# Fitting a nanobody to a patch of exposed phenylalanines

An oily patch with charges at its rim poses a chemical problem: a binder has to cover the nonpolar side chains while leaving nearby charges and backbone groups with partners. Here the patch belongs to a DUF192 domain-containing protein from a Micrarchaeota archaeon, and the binder is a nanobody. All structures and binding effects are computed rather than measured, so they may be mistaken.

Target sequence: MQCASILKNDRILWTALAAKTLFEKARGLMFRAKAIPLLFDFGRDGSRANAIHSIFCPVFDAVFLNERKRVVCIMENVKPFQLLLYSQKPCRFLIELPQGESRKVKMGDSLRWG

Starting nanobody: QVQLVEYGGGSVQAGGYLRLSCVASGSKLRILIAGWYRQAPGKERELVASIESTGETDYADSVKGRFTISRDNAKNTVYLQMNSLKPEDTAVYYCAAMFREDPFAAYWGQGTQVTVSS

Computed backbone of the complex, before any changes:
């Protein structure tokens, strides 16, 4: 399991775990008492095709980014046990965060990580 | 098909203890991660404790130091030891698990009632 530093304007906002294996992606925040920063790559831009759920998850914030790593959707305080959540705009990447952490970014921000 | 069945719920006085068990019956599936969730009346279902196949555990802050999750791989069973019970622990408790043979899905049982009276 690898960590990625996520930056805005050369400042580190979060050190996230990158979900790479099929299990890590399927598990996400499931079976965790508190949300942790997680980074997901859906592999291609999509809207409804890149939907997520919050079943078995704690409360979290979600930040969706397009292929150019620009913020296209922010969901604050996603409640547990929601079946279908998706960005109306096409997205490729998702950052799941502890509640409140999404306030460090706004729509249209460019992020990078590595 | 995998079924998760909870045992050990009941009524107890505050300060008491209960031990819940969760049996994954009907197959030889191997647990990757399991946990206990609870839902009190009028509240959302929340994680109480989880245990990974590595033995790593996680606990809700409200139960740390009072509850202990454990597993018995030979019996394909997960336990929750609940000590120093409080009226606030009153809830339906649900077992949940993900299995190595289907890492894309999580399963849960129908729940068992725990009632703690003052």

Numbering runs sequentially along each chain, with no antibody scheme. The target offers Leu22, Phe23, Ala26 and Arg27 on a helix, and Met30, Phe31, Arg32, Ala33, Lys34, Phe56 and Phe81 on loops. The nanobody meets them with its three CDR loops and its framework. Every replacement is made in the nanobody, and the starting design is the first running best.

## 1. Ile33Asn/Ser50Asp/Tyr59Arg

With Ile33Asn/Ser50Asp/Tyr59Arg, predicted binding worsens sharply. No reliable pose emerges. In the starting nanobody, Ile33 and Ser50 both lie against target Phe31, and Ser50 hydrogen-bonds to its backbone, while Tyr59 only grazes target Ala33. Putting an amide and a charge beside an aromatic ring is plausibly costly.

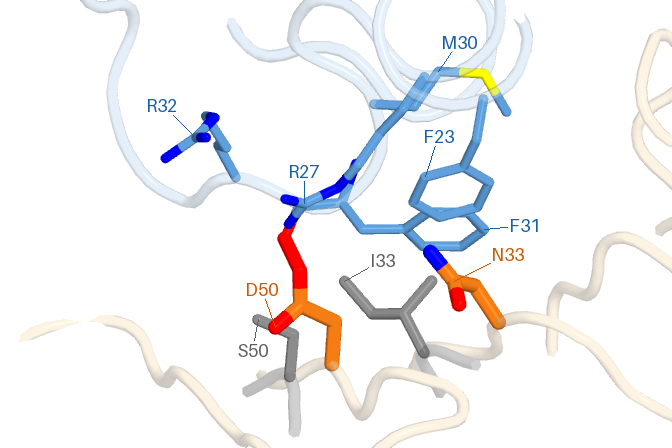
Ile33Asn and Ser50Asp near target Arg27 and Phe31, with old side chains gray, new ones orange and target residues blue. The close-ups each come from a single predicted structure, whose polar contacts are dashed; some don't hold up in repeat predictions, and the text doesn't count them.

## 2. Glu52Lys/Phe104Ile

The Glu52Lys/Phe104Ile variant's predicted affinity is far below that of the running best. Glu52 in CDR2 forms a salt bridge with target Arg27, and Phe104 in CDR3 rests on target Leu22. The variant has no convincing pose, but lysine would turn an attraction into a repulsion, and isoleucine offers less surface than the ring.

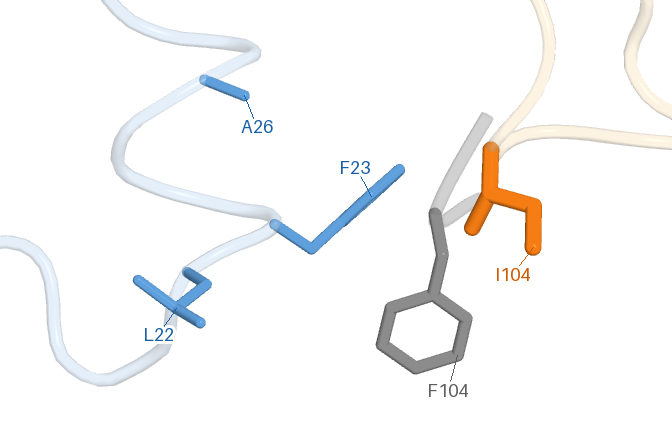
Phe104Ile beside target Leu22, Phe23 and Ala26.

## 3. Pro103Lys/Phe104Tyr

Given Pro103Lys/Phe104Tyr, the nanobody is expected to bind better. Lys103 gives up proline's contact with target Phe23, but Tyr104 now covers both Leu22 and Phe23 on the helix. The binder's Ile33 also reaches target Arg27, and its Met98 reaches target Met30. Removing the rigid proline may let CDR3 settle differently, though the two replacements cannot be separated. Both are carried forward.

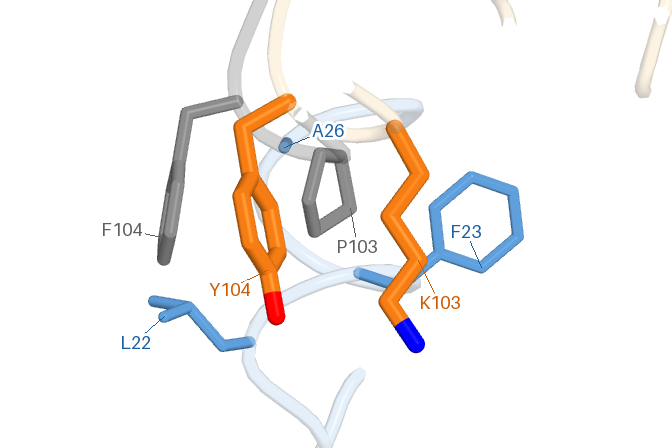
Pro103Lys and Phe104Tyr beside target Leu22, Phe23 and Ala26.

## 4. Lys28Thr/Met98Ala/Tyr104Phe

Next comes Lys28Thr/Met98Ala/Tyr104Phe, which diminishes modelled binding. Binder position 28 makes no lasting contact either way. Met98 touches target Phe23, Met30 and Phe31, and alanine holds none of them. Phe104 shifts off target Leu22 to lie on Phe23, Ala26, Arg27 and Met30, which apparently does not make up for losing methionine's long, adaptable side chain.

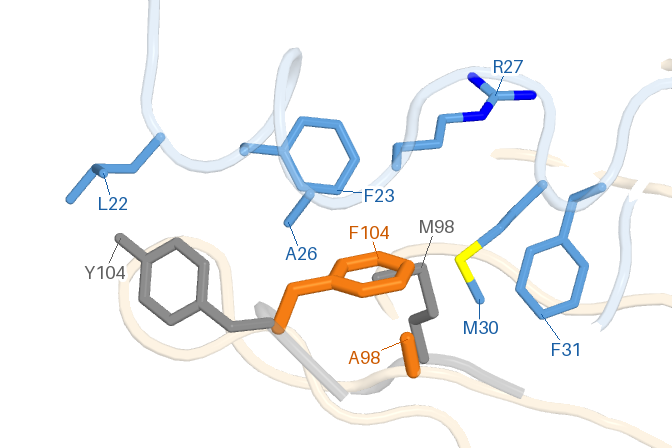
Met98Ala and Tyr104Phe among target Leu22, Phe23, Met30 and Phe31.

## 5. Gly35Pro/Ser50Asn

For Gly35Pro/Ser50Asn, the model expects much weaker binding. It cannot place the variant with confidence. The binder's Gly35 sits just at the edge of target Phe31, where proline would add bulk and remove a backbone NH. Asparagine can hydrogen-bond, but may not fit as serine does against the same target residue.

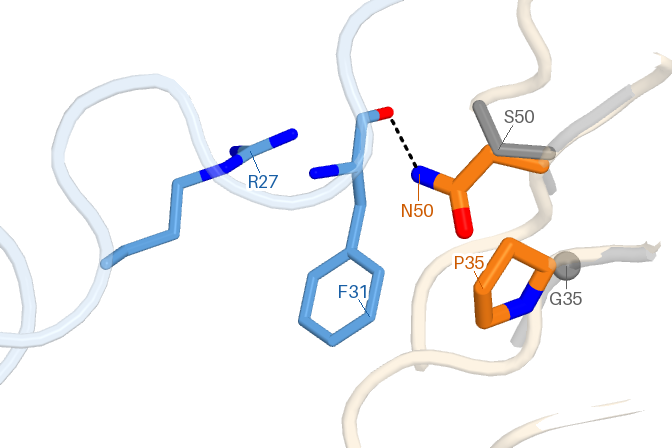
Gly35Pro and Ser50Asn near target Arg27 and Phe31.

## 6. Tyr59Arg/Ala97Gly/Lys103Ser

The predicted interface for Tyr59Arg/Ala97Gly/Lys103Ser is better than that of the running best. The contacts do not explain why. Before and after, binder position 59 brushes target Ala33, position 97 brushes target Phe31, and position 103 has no stable partner. The binder even loses contacts from Ile33 to target Arg27 and from Ala106 to target Phe31.

All three replacements join the running best. Arg59 is evidently tolerable here, which points to positions 33 and 50 as the likelier trouble in trial 1.

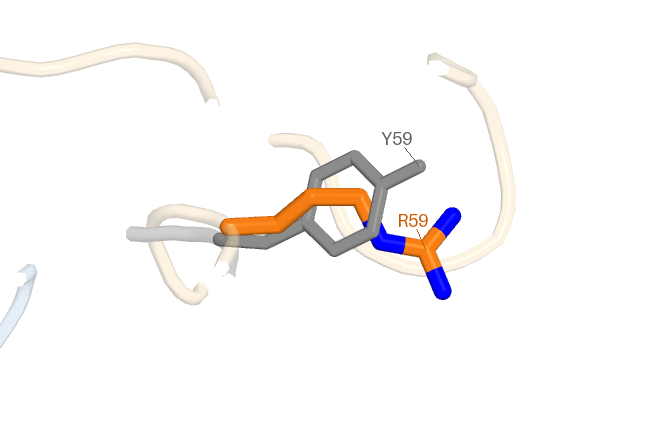
Tyr59Arg, with no target residue close enough to be drawn.

## 7. Leu32Ala/Ser50Arg/Ala106Val

Under Leu32Ala/Ser50Arg/Ala106Val, computed binding falls steeply. The binder's Ala32 still touches target Phe23, and Val106 adds target Phe31 to its contact with Phe56. Arg50 keeps the hydrogen bond to target Phe31 but brings a positive charge close to target Arg27. Meanwhile the binder's Asp58 loses hold of target Ala33. Repulsion is a plausible cause, and extra contacts from the binder's Met98 do not offset the damage.

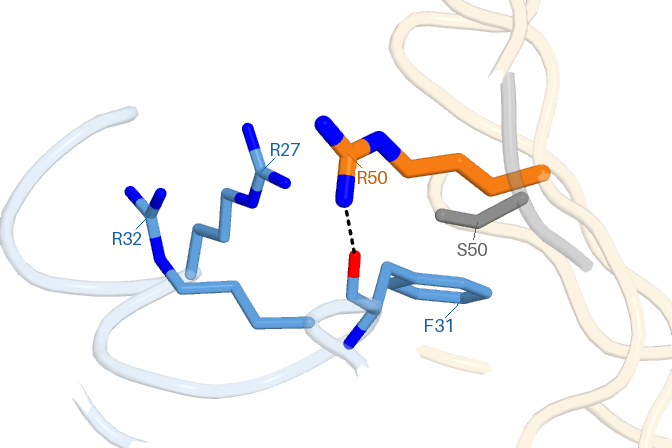
Ser50Arg beside target Arg27, Phe31 and Arg32.

## 8. Arg59Leu/Tyr104Asn

The Arg59Leu/Tyr104Asn variant appears, in the prediction, to have lower affinity than the running best. Leu59 skims target Ala33 just as arginine does. The clearer change is at binder position 104, where tyrosine covers target Leu22, Phe23 and Ala26, and asparagine hardly reaches Ala26. A short polar side chain probably leaves this oily helix face exposed, even though the binder's Met98 gains contacts nearby.

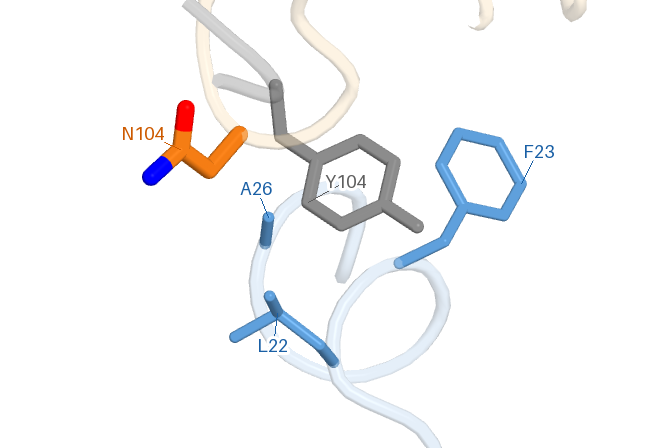
Tyr104Asn beside target Leu22, Phe23 and Ala26.

## 9. Ile33Ser/Arg59Ser

If the nanobody receives Ile33Ser/Arg59Ser, it is predicted to bind far worse. No dependable pose is found. Since the binder's Arg59 is peripheral, suspicion falls on Ile33 in CDR1: serine is too short and polar to replace its branched hydrocarbon against target Phe31.

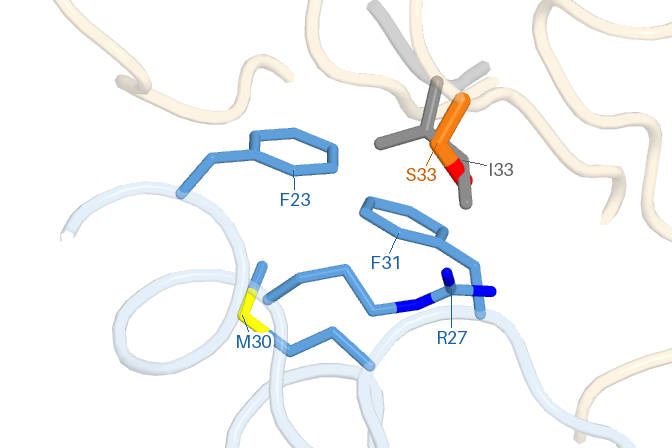
Ile33Ser near target Phe23, Arg27, Met30 and Phe31.

## 10. Ile33Tyr/Arg59Asn/Tyr104Met

Here the replacements are Ile33Tyr/Arg59Asn/Tyr104Met, and modelled binding is greatly diminished. Tyr33 reaches target Phe23 and Arg27 as well as Phe31, Asn59 stays marginal, and Met104 keeps target Leu22 and Ala26 but lets go of Phe23. The binder's Leu47 loses target Phe31, while its Met98 trades target Met30 for Arg27 and Phe31. The larger ring at 33 may touch more while unsettling its neighbours.

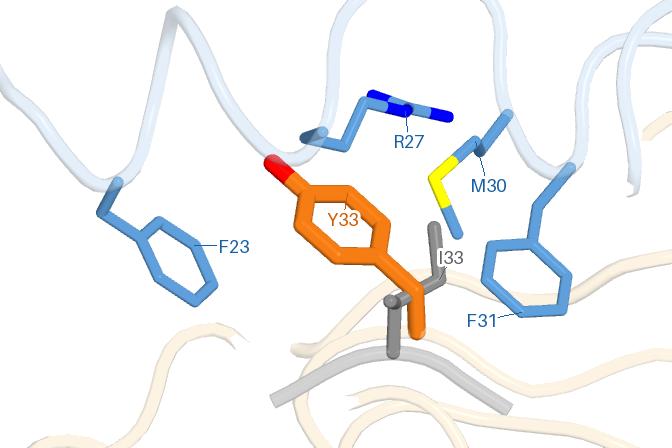
Ile33Tyr among target Phe23, Arg27, Met30 and Phe31.

## 11. Leu32Ala/Ile33Asp/Ser50Gly

Given Leu32Ala/Ile33Asp/Ser50Gly, the model expects much poorer binding. The pose is unresolved, so only the old contacts offer clues. The replacements shorten the binder's side chain on target Phe23, put a carboxylate where isoleucine meets target Phe31, and strip the serine side chain from beside the same residue. Any of these could contribute.

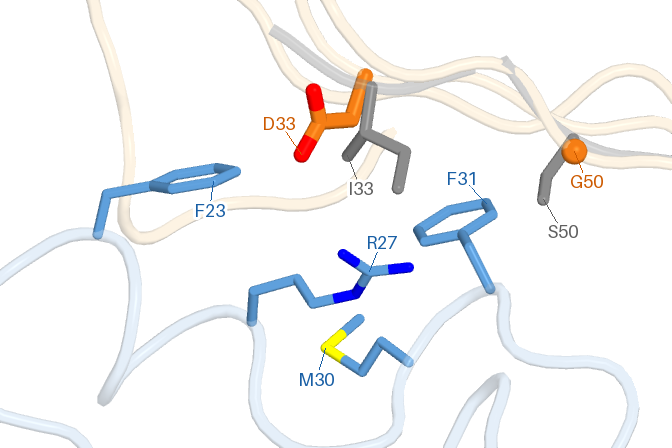
Ile33Asp and Ser50Gly near target Phe23, Arg27 and Phe31, with the variant laid onto the earlier design's pose.

## 12. Ser50Gly/Tyr104Gly

The computed interface for Ser50Gly/Tyr104Gly is far worse than that of the running best. The variant finds no trustworthy placement. Glycine removes side chains from two separate anchors, Ser50 on target Phe31 and Tyr104 on the target helix, and may also loosen the binder's backbone.

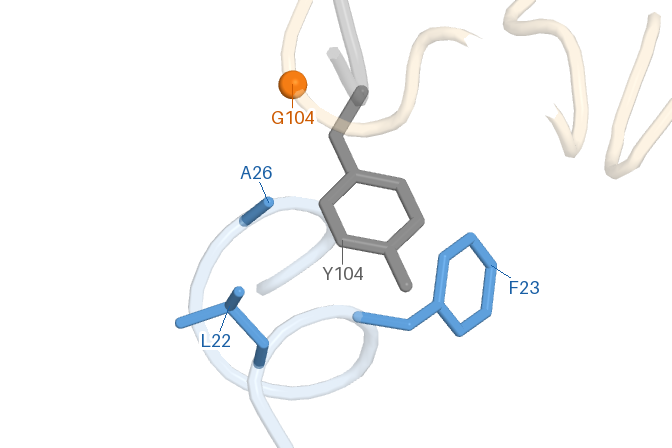
Tyr104Gly near target Leu22, Phe23 and Ala26, with the variant laid onto the earlier design's pose.

## 13. Ser50Ala/Glu52Leu/Gly97Tyr

With Ser50Ala/Glu52Leu/Gly97Tyr, predicted binding drops a long way. The model settles on no credible pose. Alanine lacks serine's hydroxyl, leucine cannot form a salt bridge with target Arg27, and tyrosine adds a large ring at the edge of target Phe31. Even an oily site seems to need its polar partners, although crowding could also be responsible.

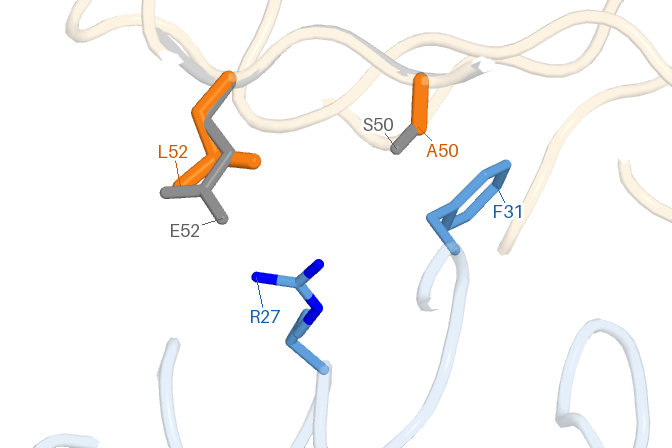
Ser50Ala and Glu52Leu near target Arg27 and Phe31, with the variant laid onto the earlier design's pose.

## 14. Leu32Ile/Ala96Lys

The Leu32Ile/Ala96Lys variant's expected affinity is much lower than that of the running best. The nanobody adopts a different pose, with Ile32 on target Asp10 instead of Phe23, and Lys96 hydrogen-bonded to the backbone of target Gly114. The binder's Ala96 normally nestles against target Phe31 and Phe56, a spot that probably cannot hold a long, charged side chain.

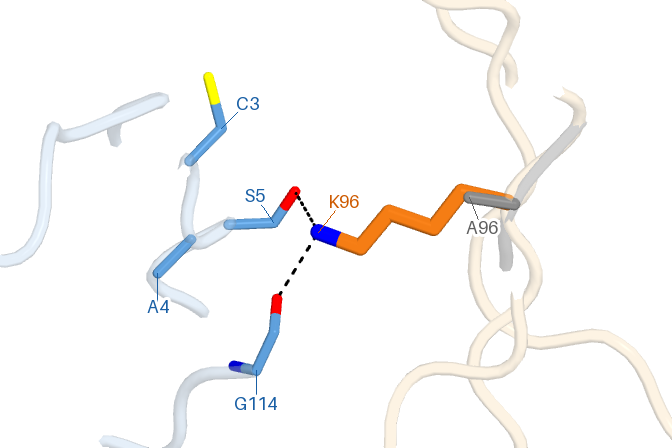
Ala96Lys near target Cys3, Ala4, Ser5 and Gly114, with the old binder laid onto the new pose.

## 15. Asp58Asn/Arg59Thr

Should the nanobody carry Asp58Asn/Arg59Thr, it is predicted to bind worse. Asp58 lies against target Ala33 and hydrogen-bonds to its backbone. Asn58 only grazes target Phe31 and Ala33, and Thr59 makes no steady contact. Despite the similar shape, an amide is a weaker hydrogen-bond acceptor than a carboxylate, which may account for the loss.

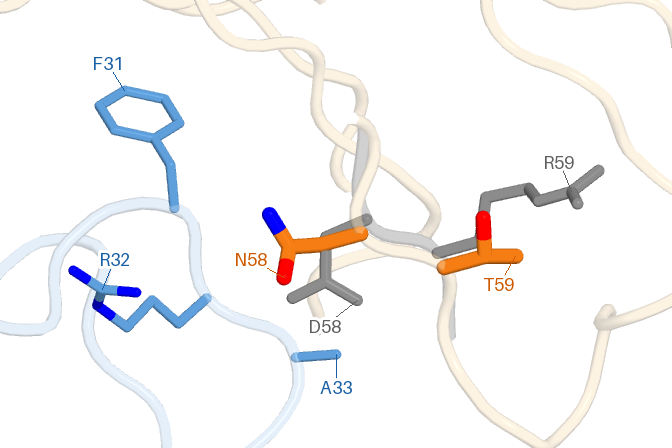
Asp58Asn and Arg59Thr beside target Phe31, Arg32 and Ala33.

## 16. Gly97Lys/Ala106Met

Here Gly97Lys/Ala106Met is examined, and it weakens computed binding. Lys97 remains at the fringe of target Phe31. Met106 extends alanine's contact with target Phe56 to Met30 and Phe31, and the binder's Ile33 regains target Arg27, but its Met98 loses target Met30. The two binder methionines may compete for space, or lysine may suit the base of CDR3 poorly.

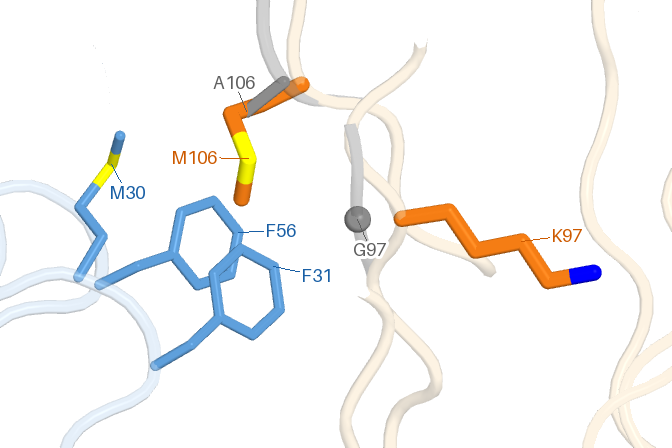
Gly97Lys and Ala106Met near target Met30, Phe31 and Phe56.

## What this target wants

The overall best is the design from trial 6, which differs from the start by Tyr59Arg/Ala97Gly/Pro103Ser/Phe104Tyr. It is predicted to bind better than the start, with moderate confidence in its interface.

Final nanobody: QVQLVEYGGGSVQAGGYLRLSCVASGSKLRILIAGWYRQAPGKERELVASIESTGETDRADSVKGRFTISRDNAKNTVYLQMNSLKPEDTAVYYCAGMFREDSYAAYWGQGTQVTVSS

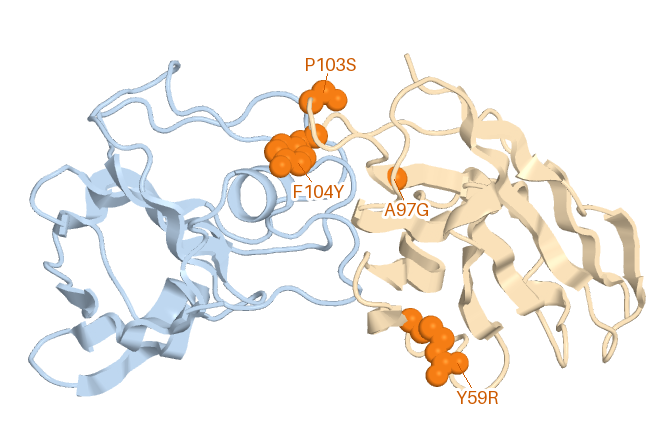
The final complex, with the target pale blue, the binder pale orange and side chains that differ from the start as orange spheres.

The predictions favor a close fit around target Phe31, supplied by the binder's Ile33, Tyr37, Leu47, Ser50 and Ala96. Framework Tyr37 and Trp108 cover target Phe56 and Phe81, with the binder's Arg45 also on Phe81, though no trial varies these three. On the helix side, they favor nonpolar surface from the binder's Leu32 and Met98, and an aromatic ring at 104.

The favored polar pairs join the binder's Ser50 and Asp58 to the backbone of target Phe31 and Ala33, and its Glu52 to target Arg27. Its Asp61, never varied, pairs with target Lys34. Binder positions 59 and 103 make little contact and look more permissive.

Because replacements always come in groups, each single-position preference is an inference. With that caveat, the predictions argue against positive charge near target Arg27, polar or bulky substitutes for the binder's Ile33, any of the tested swaps for Ser50, and trimming positions 98 or 104. They favor small side chains at binder positions 96, 97 and 106, where a better fit seems to matter more than added bulk.